# Editing a nanobody against a group II intron maturase-specific domain

The target was a bacterial group II intron maturase-specific domain-containing protein.

Target sequence: MSNKATKSICDTMRQWKLHRRTDKSLDELAQRINPVVRGWINYYGHFHKSALYRTFQHLNNILARWASRKYKRLRGHKRRAFLWLQCIAHRQRRLFAHWQLSQAKAGQ

Starting nanobody, numbered sequentially along the chain: DVQLVESGGGLVQPGGSLRLSCAASGRTISTYVMGWFRQAPGKAREFVVAINGDDHTNDAVSLEGRFTISRDNAKNTVYLQINSLRPEDTAVYYCASSRLVWYFLGDDDELYDYWGQGTLVTVSS

A model of the two together, with the target as the first chain:
């Protein structure tokens, strides 16, 4: 996957400014971005899965930042925000399109 | 309680190789993010390499692929293979463990909750 394509994906994710949308539920965020994320998976996912996986970890960072801004119990607690998001991803693997690329067996 | 014990450090010549070990107890490491960090005298701790529960790895670009992480689940142990050693690789190397599973970047030390005591690697000039 080219450096230009990686930058384009990262710039698009940055422009969404998801960390500011604390008026939205996690499901509403997923509905907004999933069509675009599926497009990236379809276009790059056959031959560039590892590179996409790295790029989508930045998306997980954005979602964790969003969660820490939205919920009082997560505010100021970066590790807790990531663990909270991980718990949801384990229970609702299909909520975000990029979560379906992961093969990790959480909580074994 | 979780304990991480690094071993395998020592004195090596430039261009040599070394394999460090990190034996874990109190936590099965097979599904969690594990990372290696290092700290040279008088410098900040820096990220070296991490592995996640999917066995995806992420290494620091500045290290030019000379550092490889691996995991032996039967021994509950992670390894750091260091090749083409240089004098600037002289540092104390730390193993770290996180409760995160698929956060594969692994480079944020704030996300690790347990740390080993470190093992010293000295590369002679």
């Amino acid at each position: 996957m080219s450096n230009k394509a990686t930058k384009s994906i990262c710039d698009t994710m940055r422009q969404w400014k998801l960390h500011r949308r604390t008026d939205k539920s996690l499901d509403e965020l997923a509905q907004r971005i999933n069509p675009v994320v599926r497009g990236w998976i379809n276009y790059y996912g056959h031959f560039h899965k590892s590179a996409l996986y790295r790029t989508f970890q930045h998306l997980n960072n954005i979602l964790a930042r969003w969660a820490s801004r939205k919920y009082k119990r997560l505010r100021g607690h970066k590790r807790r925000a990531f663990l909270w998001l991980q718990c949801i991803a384990h229970r609702q693997r299909r909520l975000f399109a990029h979560w379906q690329l992961s093969q990790a067996k959480a909580g074994q | 309680d979780v304990q991480l014990v690094e071993s395998g450090g020592g004195l090596v010549q430039p261009g040599g190789s070394l394999r460090l070990s990190c034996a874990a107890s109190g936590r099965t490491i097979s599904t969690y993010v594990m990372g290696w960090f290092r700290q040279a005298p008088g410098k900040a701790r820096e990220f070296v390499v991490a592995i996640n529960g999917d066995d995806h790895t992420n290494d620091a670009v500045s290290l030019e692929g000379r550092f490889t992480i691996s995991r032996d689940n039967a021994k509950n142990t992670v390894y750091l293979q260091i090749n083409s050693l240089r004098p600037e690789d002289t540092a104390v190397y730390y193993c770290a463990s996180s409760r995160l599973v698929w956060y594969f970047l692994g480079d944020d030390d704030e996300l690790y909750d347990y740390w080993g005591q470190g093992t010293l690697v000295t590369v002679s000039s």

All structures and outcomes here were computed, and none was measured in an experiment.

## CDR3, CDR2 and the surface around target Q57

The first mutant changed the binder from Y to F at position 103 and Y to K at position 112. It ranked far lower than the starting design. Within CDR3, Y103 had rested against target Q57 and F82, while Y112 only grazed target R79. The mutant could not be placed reliably on the target, so no new contacts were available to explain the drop.

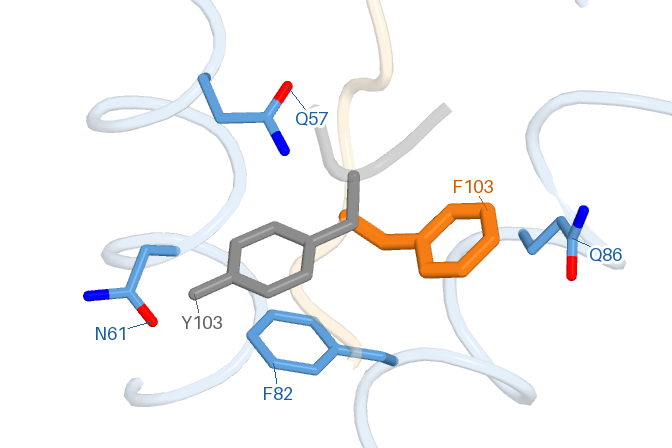
Y to F at position 103, with the old side chain gray, the new one orange, and target Q57, N61, F82 and Q86 blue. Only one of the repeated predictions is pictured each time, with dashes for its possible hydrogen bonds; some don't hold up in repeat predictions, and the text doesn't count them.

Next came G to A at position 53 with F to L at position 104, a pair the calculation disfavored. Both binder residues had been peripheral, G53 in CDR2 beside target A104 and F104 in CDR3 beside target Q57. With no trustworthy model of the new complex, the cause stayed open.

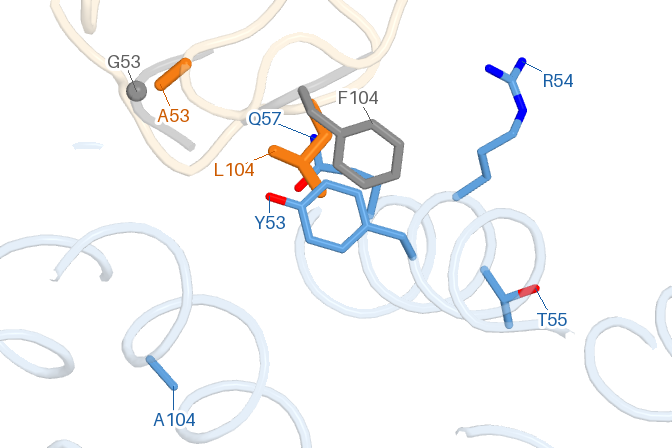
G to A at position 53 and F to L at position 104, with target Y53, R54, Q57 and A104.

Combining N to L at position 58 with Y to F at position 103 was predicted to be tolerated, and the starting design remained the running best. In CDR2, leucine replaced a hydrogen bond to target R54 with packing. Binder F103 left target Q57 and F82 to lie among N60, L85, Q86, A89 and W99, its backbone hydrogen-bonded to N60. That partly nonpolar pocket seemed not to need the tyrosine hydroxyl.

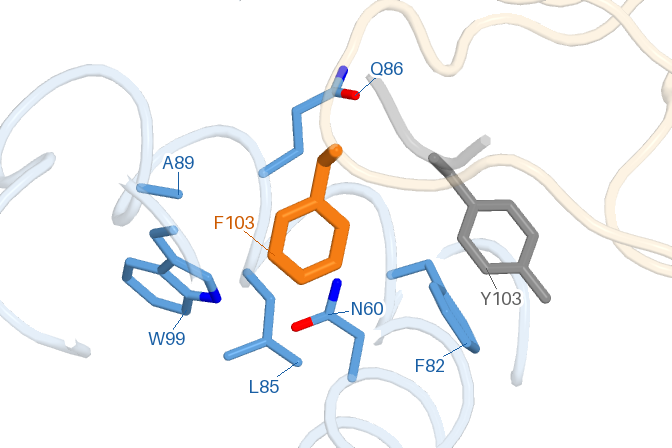
Y to F at position 103, with the old binder laid onto the new pose, among target N60, L85, Q86, A89 and W99.

A single edit, G to K at position 53, ranked lower. The glycine had only brushed target A104, and the lysine mutant yielded no dependable structure. Since the mutant with alanine here had also fallen, CDR2 may have needed glycine's small size or backbone freedom.

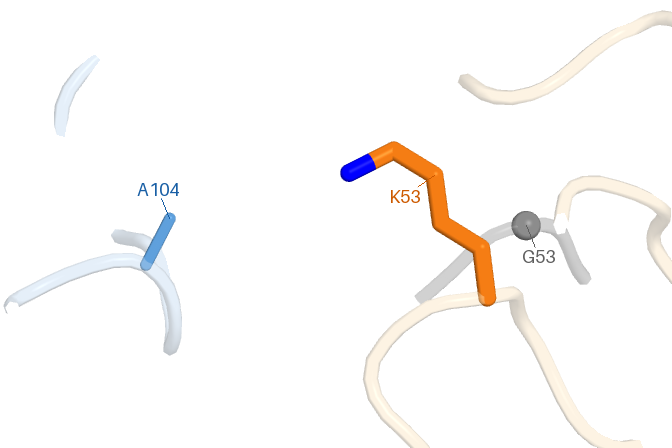
G to K at position 53, with target A104.

Changing Y to T at position 103 and F to E at position 104 was predicted to be severely damaging. The binder gave up one ring packed against target Q57 and F82 and another at the edge of Q57, and no credible arrangement emerged. Lost nonpolar bulk or the new charge could have been responsible.

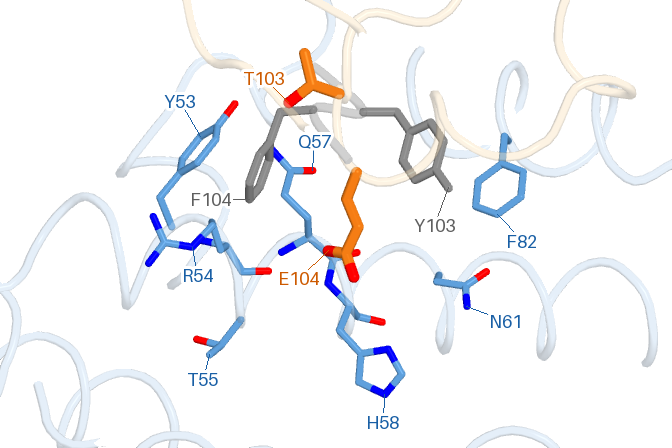
Y to T at position 103 and F to E at position 104, with target R54, Q57, H58 and F82.

## Target Q86 and the flanks of CDR3

The mutant with V to T at position 101 ranked far higher and became the running best. The binder's valine had packed against target Q86 and A106 while its backbone hydrogen-bonded to Q86. Threonine kept that backbone bond and added one from its side chain. Elsewhere, binder L100 reached target Q86, binder H56 met target S50, and the backbone of binder Y103 bonded to target N60, although binder D54 stopped packing against target A104.

Threonine has nearly the shape of valine, with a hydroxyl in place of a methyl group. It probably fitted the same space while giving the glutamine's amide a polar partner.

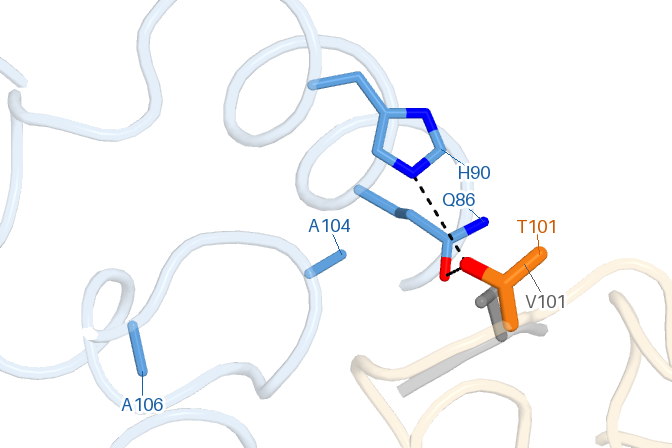
V to T at position 101, with target Q86, H90, A104 and A106.

On that background, F to I at position 104 with Y to L at position 112 ranked about level and was not kept. Binder I104 lay against target Y53, R54 and Q57, where phenylalanine had hardly engaged. However, position 112 lost its backbone hydrogen bond to target R79, and binder R99 came close to that same positive charge. The gains and losses may have cancelled.

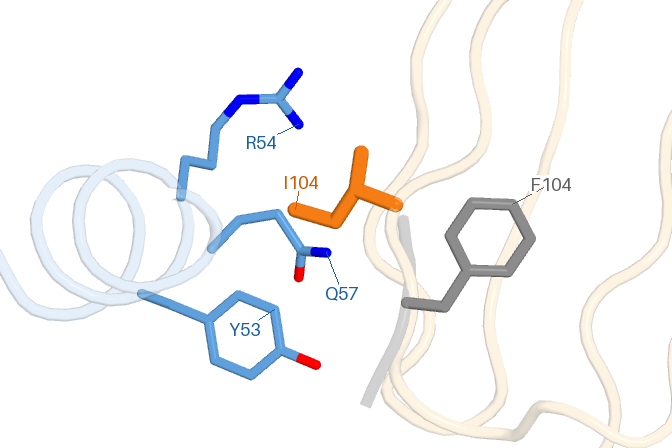
F to I at position 104, with target Y53, R54 and Q57.

Pairing F to L at position 104 with E to Y at position 110 was strongly disfavored. Binder F104 had skimmed target Q57, and binder E110 had lain at the fringe of target K78 and R79. Removing an acid near those basic residues may have hurt, but the new complex was too uncertain to tell, and leucine at 104 had also appeared in an earlier disfavored mutant.

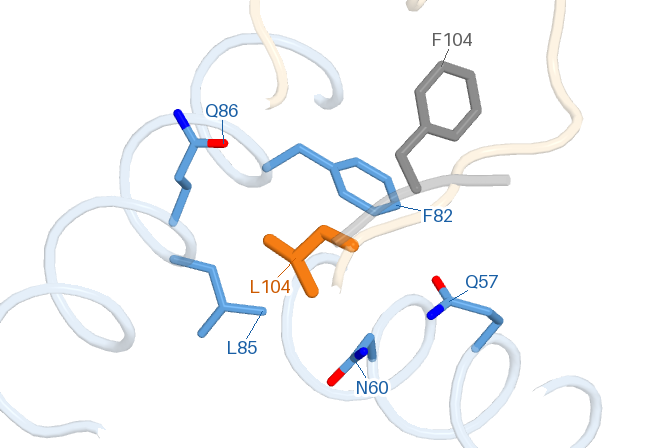
F to L at position 104, with target Q57, N60, F82, L85 and Q86.

The next mutant carried T to Q at position 101, W to I at position 102 and D to Q at position 108, and it ranked far lower. Binder T101 had bonded to target Q86, and binder D108 had formed a salt bridge with target K78. Binder W102 had nestled among target A89, H90, W99 and S102, hydrogen-bonding to H90. A hydroxyl, a large ring and a charge disappeared together, and no reliable placement remained, so the blame could not be divided.

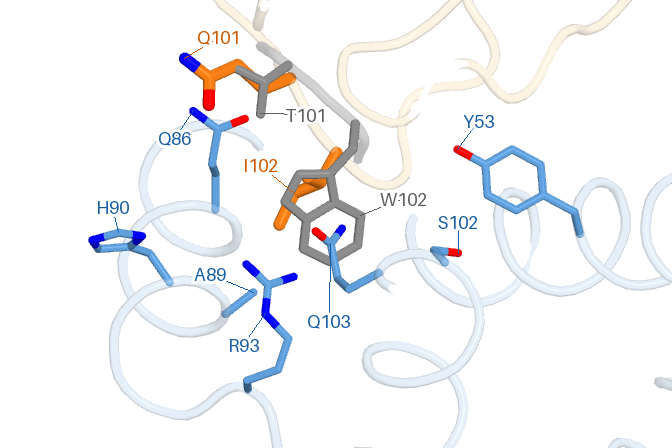
T to Q at position 101 and W to I at position 102, with target Q86, A89, H90 and S102.

On its own, L to F at position 105 was predicted to be highly damaging. The binder's leucine had fitted against target Y53, R54 and Q57, whereas the ring touched R54, Q57 and H58. Binder H56 also lost target S50, and the backbone of binder Y103 lost its bond to target N60. The larger, flatter side chain plausibly nudged both loops out of position.

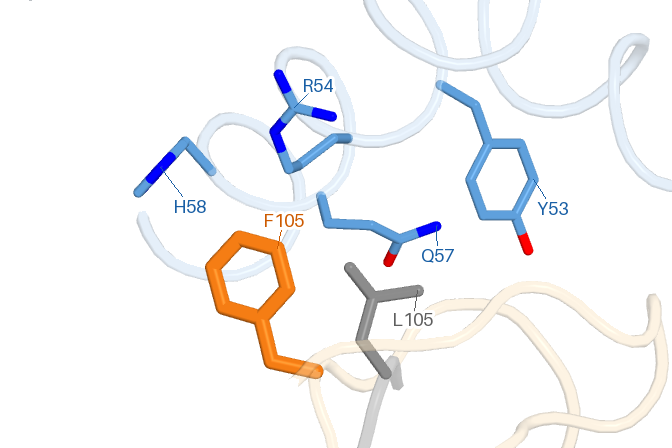
L to F at position 105, with target Y53, R54, Q57 and H58.

## The target helix from K78 to Q86

Together, H to G at position 56, Y to F at position 103 and L to F at position 111 ranked below the running best. Both new phenylalanines kept their predecessors' partners, with binder F111 still against target K78, R79 and F82. The clearer change was in CDR2, where glycine gave up the histidine's packing against target S50 and Y53. Binder D54 also let go of target S102, though it gained a salt bridge to target R93. This suggested a cost in CDR2, without isolating it.

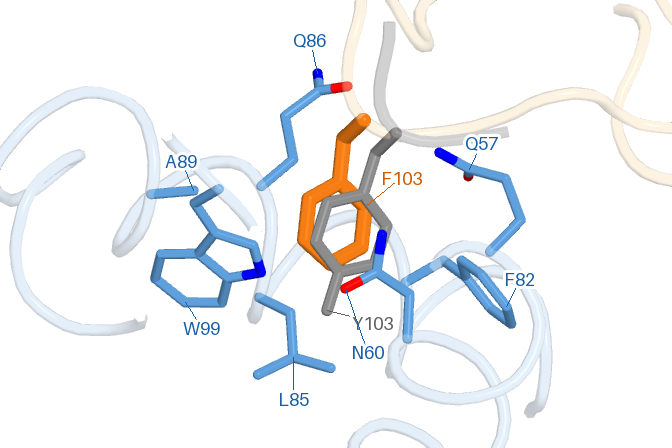
Y to F at position 103, with target N60, F82, L85, Q86 and W99.

With R to Y at position 99 and L to F at position 100, the ranking fell steeply. Binder R99 had leaned on target L83 and bonded through its backbone to target Q86, while binder L100 covered target F82, L83 and Q86. Two rings may have been hard to accommodate against this helix, though there was no convincing structure to check.

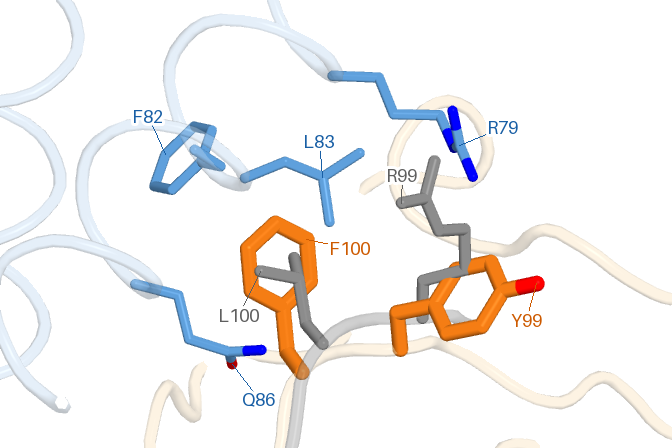
R to Y at position 99 and L to F at position 100, with target R79, F82, L83 and Q86.

Another mutant joined R to Y at position 99, F to P at position 104 and L to F at position 105. The calculation disfavored it heavily. The binder shifted, and its Y99 touched target R79 and L83 but lacked the backbone bond to Q86. Binder P104 met target Y53, binder F105 retained only target Q57, and binder D54 lost hydrogen bonds to target S102 and Q103. The edit at 105 had been damaging alone, so the share of the other two was unclear.

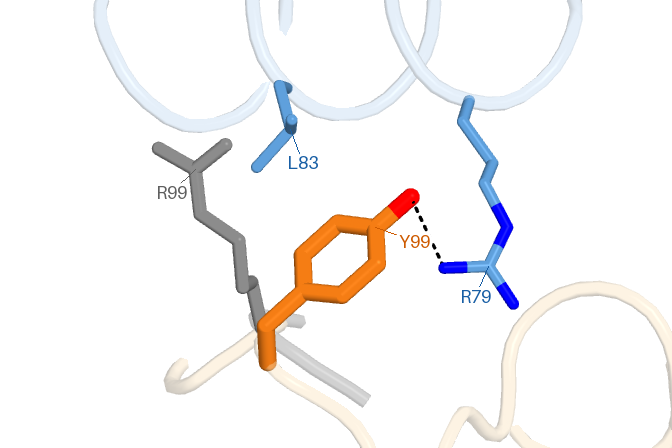
R to Y at position 99, with target R79 and L83.

## The target's C-terminal tail and the surface around F82

Changing D to F at position 54 and Y to M at position 103 was predicted to be advantageous, and this mutant became the running best. Binder D54 had hydrogen-bonded to target Y53, S102 and the backbone of Q103 and A104. Phenylalanine instead packed along Q103 and A104 and made a backbone-to-backbone bond with target A106. Its neighbors engaged the tail too, binder D55 forming a salt bridge with target K105 and binder H56 moving from target S50 to A104 and A106.

Meanwhile, binder M103 lay against target N60, F82, L85 and Q86. Flexible, nonpolar methionine apparently could stand in for a ring there, although neither edit could be credited alone.

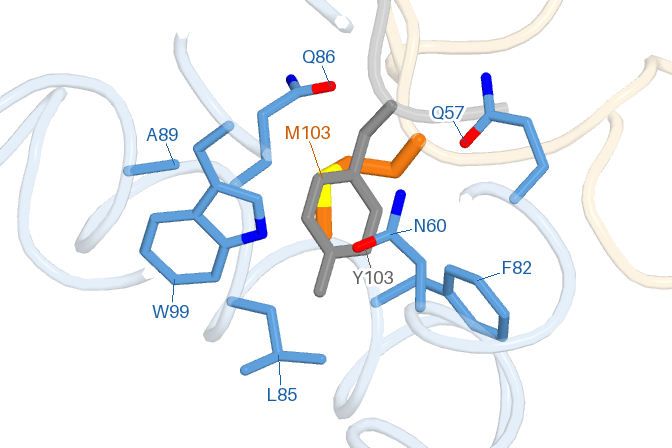
Y to M at position 103, with target N60, F82, L85, Q86 and W99.

From there, R to D at position 99 with L to F at position 111 ranked much lower. The backbone of binder R99 had bonded to target Q86, and binder L111 had sat against target K78, R79 and F82. The mutant found no well-defined position. Because phenylalanine at 111 had preserved those contacts earlier, the charge reversal at 99 was the likelier suspect, but it was never tested alone.

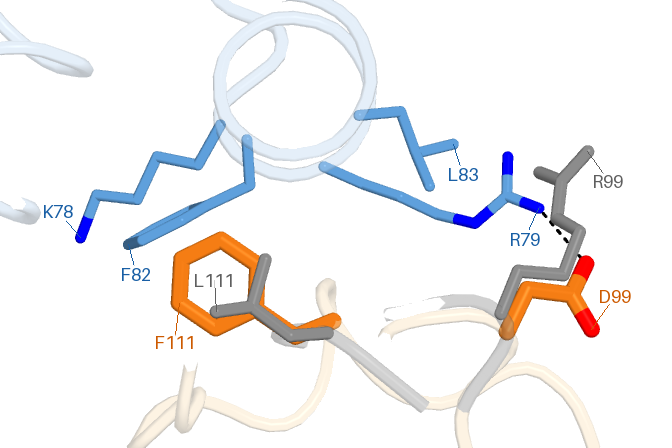
R to D at position 99 and L to F at position 111, with target K78, R79, F82 and L83.

The mutant with N to D at position 52, F to D at position 54 and F to S at position 104 was favored by the calculation and was kept. Binder D52 retained asparagine's hydrogen bond to target Y53 and added packing. The restored D54 recovered its polar network with target Y53 and the tail, while the recent tail contacts of binder D55 and H56 disappeared. Binder S104 bonded through its backbone to target Q57, and Y32 in CDR1 reached target G107 and Q108.

Replacing a scarcely used ring with small serine may have let CDR3 settle closer, but the three contributions were not separated.

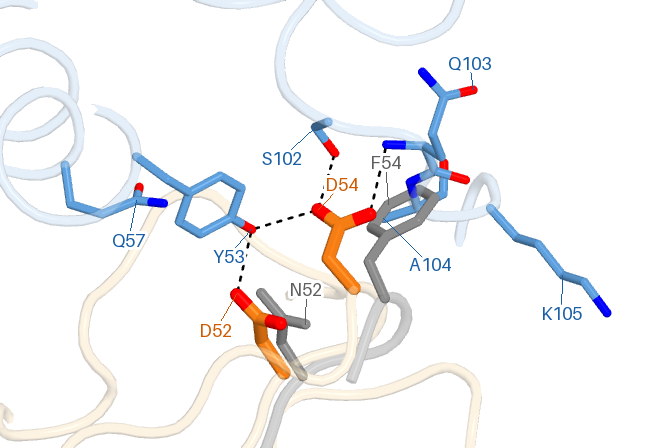
N to D at position 52 and F to D at position 54, with target Y53, S102, Q103 and A104.

## The whole interface

That last mutant was the overall best and ranked far above the start. It carried N to D at position 52, V to T at position 101, Y to M at position 103 and F to S at position 104.

Final sequence: DVQLVESGGGLVQPGGSLRLSCAASGRTISTYVMGWFRQAPGKAREFVVAIDGDDHTNDAVSLEGRFTISRDNAKNTVYLQINSLRPEDTAVYYCASSRLTWMSLGDDDELYDYWGQGTLVTVSS

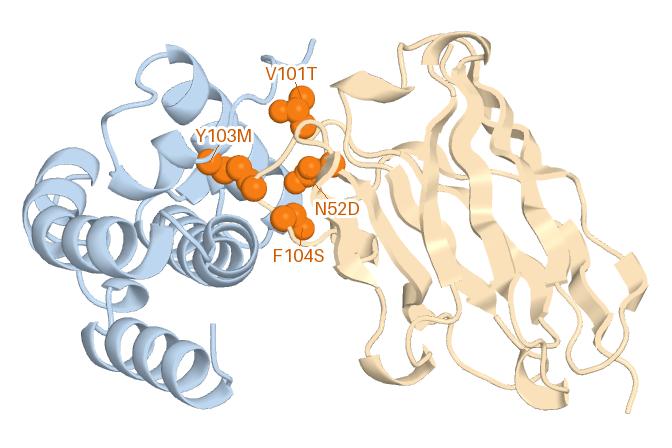
The whole final complex, with the target pale blue, the binder pale orange, and side chains that differ from the start as orange spheres.

The predictions favored a CDR3 organized around target Q86, with threonine at binder position 101 as the only gain traced to a single edit. Around it, the best model used nonpolar side chains at binder L100, W102, M103, L105 and L111. Position 103 appeared to accept a ring or methionine, and position 104 needed no ring. Acidic binder D108 and D113 paired with target K78 and R79. In CDR2, the favored combination was D52, G53, D54 and H56, engaging target Y53 and the tail, although phenylalanine at 54 offered another arrangement.

The clearest edits to avoid, as predicted, were phenylalanine at binder position 105 and lysine at 53. Mutants that replaced binder R99, L100, W102, D108 or E110 were also strongly disfavored, but those edits always came with others, so the case for keeping each residue was less certain.